The target was an OmpR/PhoB-type domain-containing protein from Chloroflexota, possibly a single domain of it: MLKVSEAKYEISYRDEVIDLTPKEYDLLKIFIHQSHKVISKSEITKQIWPEKVLKSRVVDTYVSRIRKKLNKLGHPGIKVITKRGYRLI

The starting design was a 93-residue minibinder: QSKEEEEKDEKQNKKDAKNWSPEVKRKSRRLRRRMLREARAAGLSDEDGERLARKTFRIYRRYAREDQGPGAEPSLKSALPYFRRLARNKAAQ

The site combined a target strand bearing Tyr9, helical residues including Lys8, Pro22, Val58 and Tyr62, and loops bearing Thr21, Trp49, Lys52 and Lys55. From binder helix 3, Tyr60 and Tyr63 rested on target Pro22 and Thr21, respectively, while Asp67 hydrogen-bonded to target Trp49 and Tyr62. Binder helix 4 gathered Ser78, Pro81, Tyr82 and Arg85 around target Tyr9. All structures and outcomes described here were computed, and none was measured in an experiment.

The first mutant, Y60F, scored far above the starting design. The binder's ring lay against target Pro22 with or without its hydroxyl, and binder Ser78 lost a hydrogen bond to target Tyr9. A less polar ring may have suited the nonpolar proline, although the contacts hardly explained so large a gain. This mutant became the current lead.

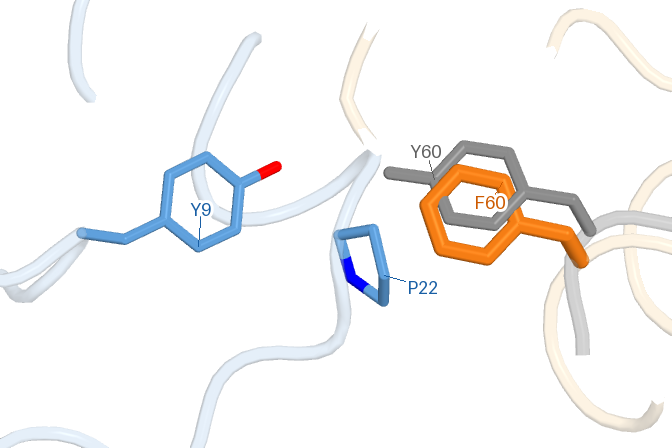
Y60F is shown with target Tyr9 and Pro22, the old side chain in gray, the new one in orange and the target residues in blue. The close-ups each come from a single predicted structure, whose polar contacts are dashed; the text counts only contacts that most of the models share.

With I59W in helix 3, computed binding went down sharply. Isoleucine had packed against target Pro22, whereas tryptophan lay on Thr21. Binder Tyr63 gained contacts, but Glu66 and Asp67 lost their backbone hydrogen bonds with target Lys55, suggesting that the bulky indole disturbed the seating of the helix.

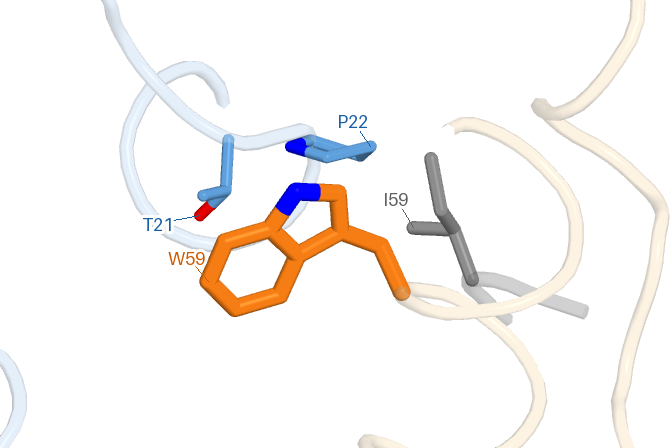
I59W is shown with target Thr21 and Pro22.

The loop substitution G69Q was disfavored by the calculation. Glycine had grazed target Lys55, and glutamine only brushed Lys52. The binder shifted, and its Glu66 lost the backbone hydrogen bond to target Lys55. Glycine permits unusual backbone angles, which this loop may have needed.

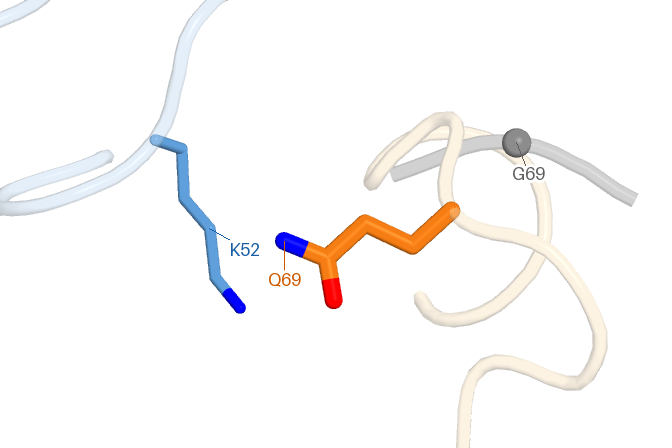
G69Q appears near target Lys52, with the old binder laid onto the new pose.

F60V/S75A brought a large predicted loss. Binder Val60 lacked the ring's contact with target Pro22, and Ala75, in a loop, gave up serine's faint contact with target Lys52. In the altered pose, binder Asp67 lost its hydrogen bond to target Trp49, and binder Arg62 approached the similarly charged target Arg65. Neither substitution could be blamed alone.

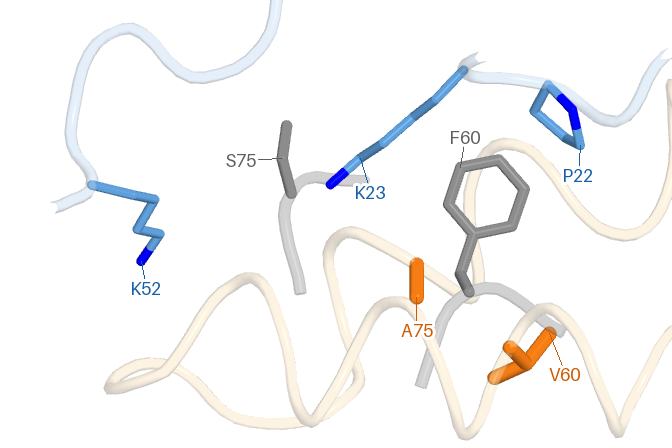
F60V/S75A is shown with target Pro22, Lys23 and Lys52.

S78D, in helix 4, was superior to the current lead by the score. Serine had rested on target Tyr9, while aspartate met Pro22 in a shifted pose. Binder Lys55 gained a salt bridge with target Asp19, binder Tyr63 hydrogen-bonded to target Glu24, and binder Phe60 moved from target Pro22 to Thr21. These new polar pairs may have outweighed the contacts lost. The current lead now carried Y60F/S78D.

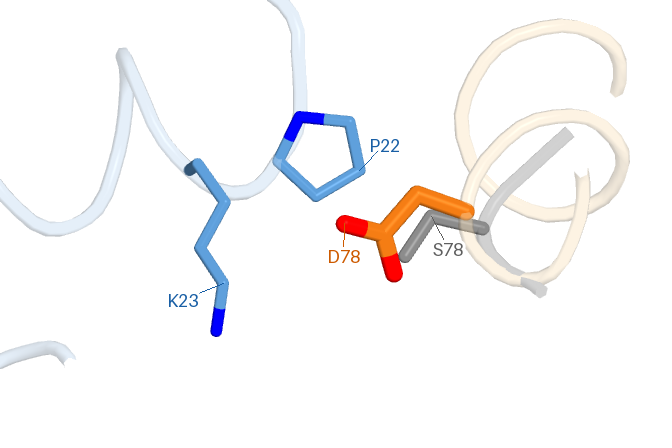
S78D appears with target Pro22 and Lys23, the old binder superimposed on the new pose.

Computed binding went down with Q1Y, at the binder's amino terminus. Both glutamine and tyrosine only skimmed target Lys72, so the contacts did not explain the result.

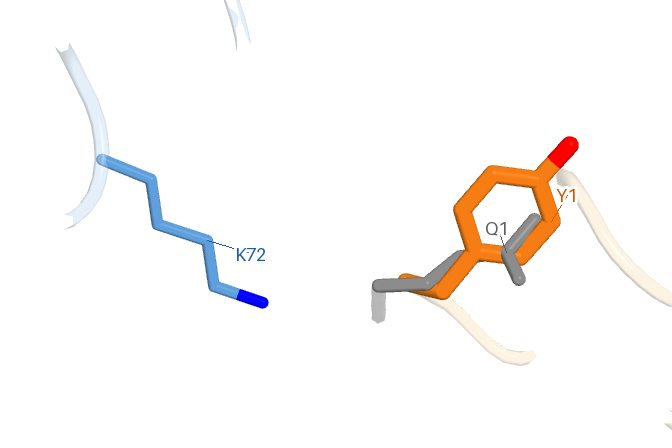
Q1Y is shown with target Lys72.

Y63Q/D78E scored far below the current lead. Binder Tyr63 had packed against target Thr21, Glu24 and Arg65 and hydrogen-bonded to Glu24 and Lys69, whereas glutamine touched only target Lys23. Binder Glu78 stayed on target Pro22, but the pose moved and binder Asp67 lost a salt bridge with target Arg65. Removing the ring was a plausible cause, though the longer acid could also have contributed.

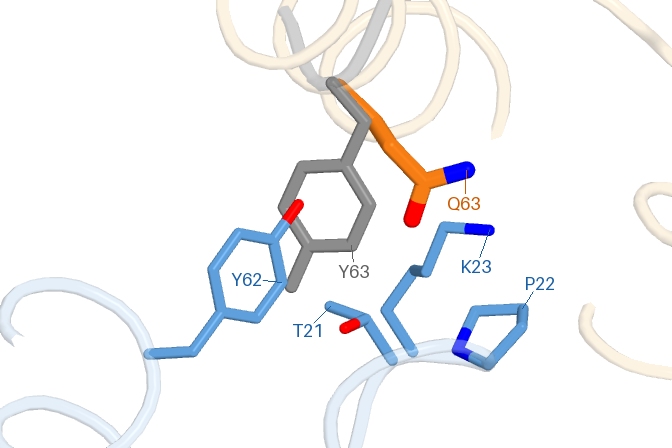
Y63Q appears with target Thr21, Pro22, Lys23 and Tyr62, the old binder laid onto the new pose.

The calculation strongly disfavored Y82N, in helix 4. Tyrosine had spanned target Asp19, Leu20, Thr21 and Pro22 and hydrogen-bonded to Asp19. With asparagine, the binder could not be placed reliably. A short amide can form hydrogen bonds, but probably could not cover this stretch.

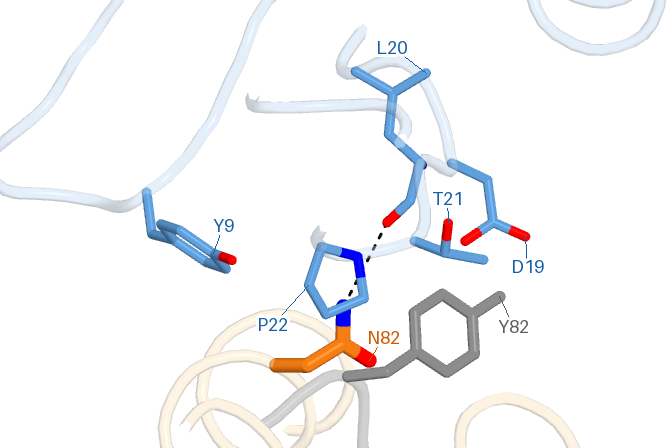
Y82N is shown with target Tyr9 and Asp19 through Pro22.

R30K, in helix 2, left computed binding essentially unchanged. Neither side chain made a lasting contact with the target, and the positive charge was conserved. The substitution was not carried forward.

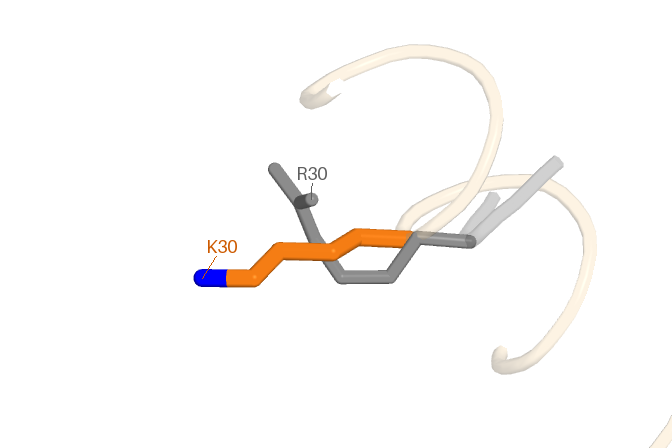
R30K is shown with no target residue close enough to draw.

The helix 3 pair I59V/Y63F was far inferior by the score and gave no dependable pose. Binder Ile59 had only grazed target Thr21, while binder Tyr63 had hydrogen-bonded to target Glu24 and Lys69. Phenylalanine lacks the hydroxyl for such bonds, which may have mattered, but its effect was not separated from that of the shorter valine.

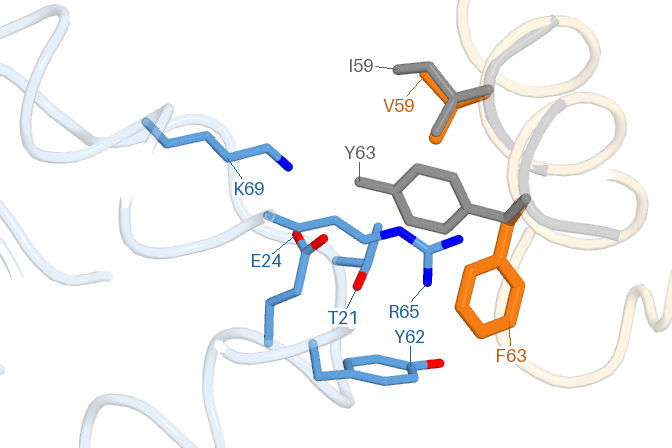
I59V/Y63F is laid onto the earlier design's pose beside target Thr21, Glu24, Tyr62, Arg65 and Lys69.

For K55R/R88D, the predicted loss was large, and the binder's placement became uncertain. Lys55 in binder helix 3 had formed a salt bridge with target Asp19. Arg88 in helix 4 had paired with target Glu10 and hydrogen-bonded to the backbone of target Lys8. Position 55 kept its charge, whereas aspartate at 88 would be expected to repel Glu10, a reasonable explanation that this double mutant could not prove.

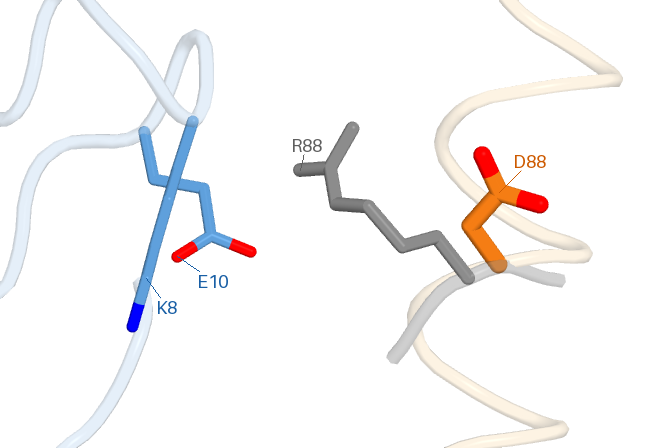
R88D is shown with target Lys8 and Glu10.

Y82M sent computed binding steeply down, and no convincing complex emerged. Methionine offered hydrophobic bulk, but neither a flat ring to lie along target Asp19 through Pro22 nor a hydroxyl for Asp19. Together with Y82N, this suggested that neither hydrophobicity nor polarity alone could replace tyrosine.

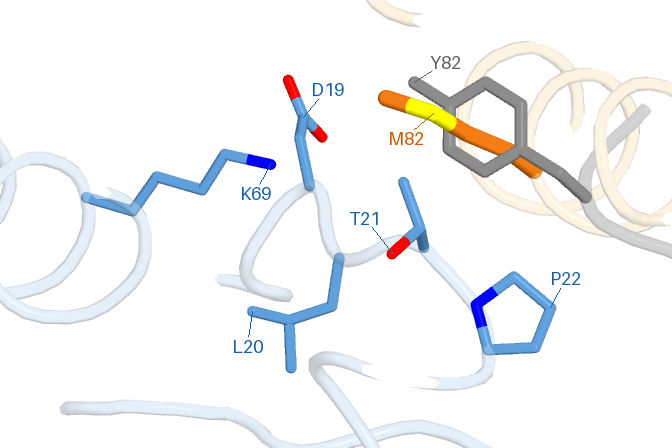
Y82M is shown with target Asp19 through Pro22 and Lys69.

Y63E/P81R was heavily disfavored by the calculation. Binder Glu63 hydrogen-bonded to target Thr21 but placed a negative charge near Glu24, the tyrosine's former partner. In helix 4, Pro81 had scarcely reached target Pro22, while arginine packed against and hydrogen-bonded to target Tyr9. Binder Arg62 also came close to target Arg65, so repulsion may have outweighed the new bonds.

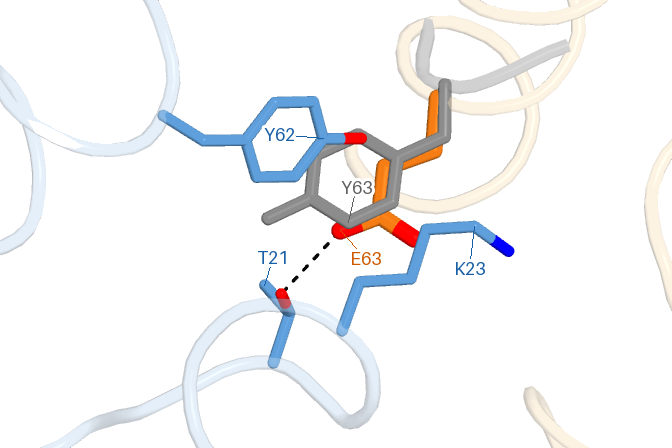
Y63E appears with target Thr21, Lys23 and Tyr62, the old binder overlaid on the new pose.

K55N/Y82S scored far below the current lead and yielded no trustworthy pose. Asparagine removed the charge that had paired with target Asp19, and serine removed the ring that had covered Asp19 through Pro22. The result agreed with the single substitutions at binder position 82, although either change could have contributed.

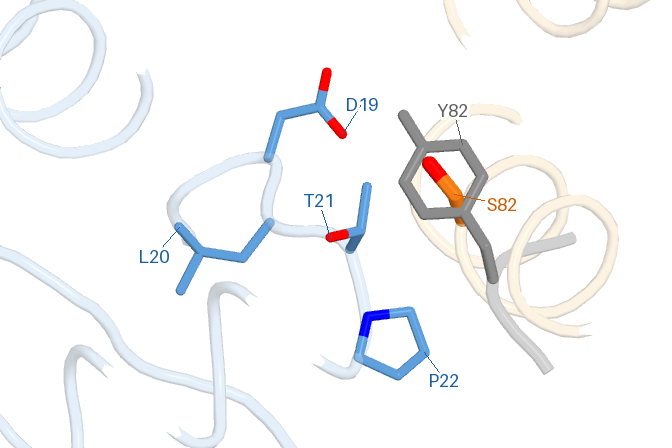
Y82S is shown with target Asp19, Leu20, Thr21 and Pro22.

A large predicted loss followed Y82F/R88E, again with the binder's position unresolved. Phenylalanine kept the ring but lacked a hydroxyl for target Asp19, and glutamate reversed the charge that had paired with target Glu10. Whether phenylalanine alone would have been tolerated remained unknown.

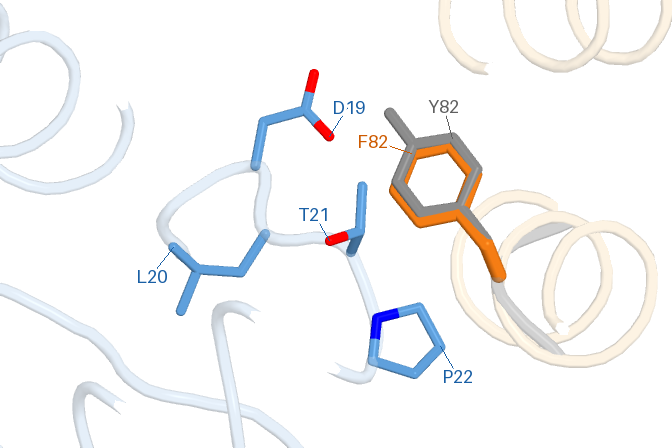
Y82F is laid onto the earlier design's pose beside target Asp19 through Pro22.

With F60V/N89R, computed binding went up. Binder Val60 gave up phenylalanine's contact with target Thr21, and binder Ile59 packed there as the pose shifted. In helix 4, Asn89 had hydrogen-bonded to target Glu10, whereas the longer arginine lay against target Val17. Binder Asp67 gained packing and a hydrogen bond with target Trp49, while binder Lys55 and Tyr63 released target Asp19 and Glu24. F60V had fared poorly with another partner in an earlier lead, so its effect may have depended on context. Neither substitution was tested alone, and both were kept.

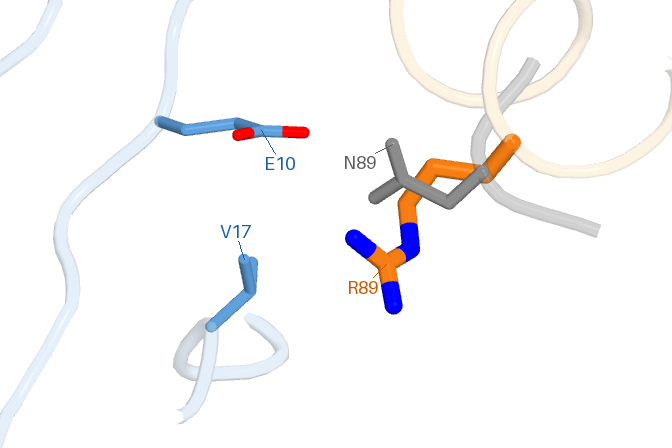
N89R is shown with target Glu10 and Val17.

The best design overall carried F60V/S78D/N89R, scored far above the start and had a confidently predicted interface: QSKEEEEKDEKQNKKDAKNWSPEVKRKSRRLRRRMLREARAAGLSDEDGERLARKTFRIVRRYAREDQGPGAEPSLKDALPYFRRLARRKAAQ

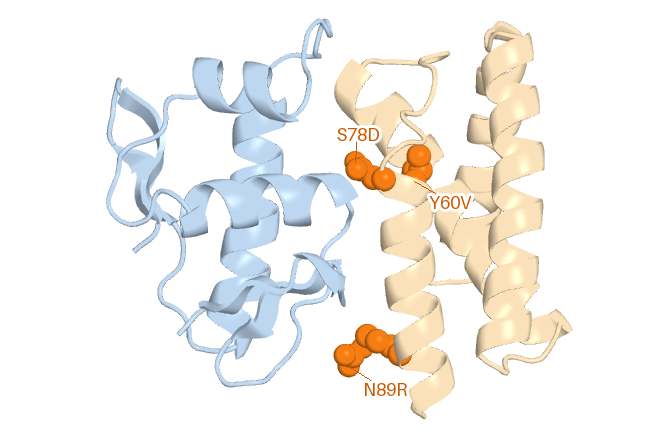
The whole final complex is shown with the target in pale blue, the binder in pale orange and the side chains that differ from the start as orange spheres.

The predictions favored an interface carried by binder helices 3 and 4. On helix 3, Ile59 and Tyr63 supplied aliphatic and aromatic packing against target Thr21, Glu66 paired with target Arg65, and the short acid Asp67 hydrogen-bonded to target Trp49 and Tyr62. At binder position 60, both improvements involved a nonpolar residue, but a ring was not essential.

On helix 4, the calculation preferred tyrosine at 82, which finally lay against target Tyr9 and Pro22. It also favored aspartate at 78, which paired with target Lys23 despite the nearby Asp26. Arginines completed this face: binder Arg85 and Arg88 hydrogen-bonded to the target backbone, Arg88 formed a salt bridge with target Glu10, and Arg89 covered target Val17.

The predictions argued against tryptophan at binder position 59, glutamine in place of Gly69, tyrosine at position 1 and nonaromatic residues at 82. Less certainly, since the evidence came from double mutants, they also argued against replacing binder Tyr63 or putting an acid at position 88, opposite target Glu10.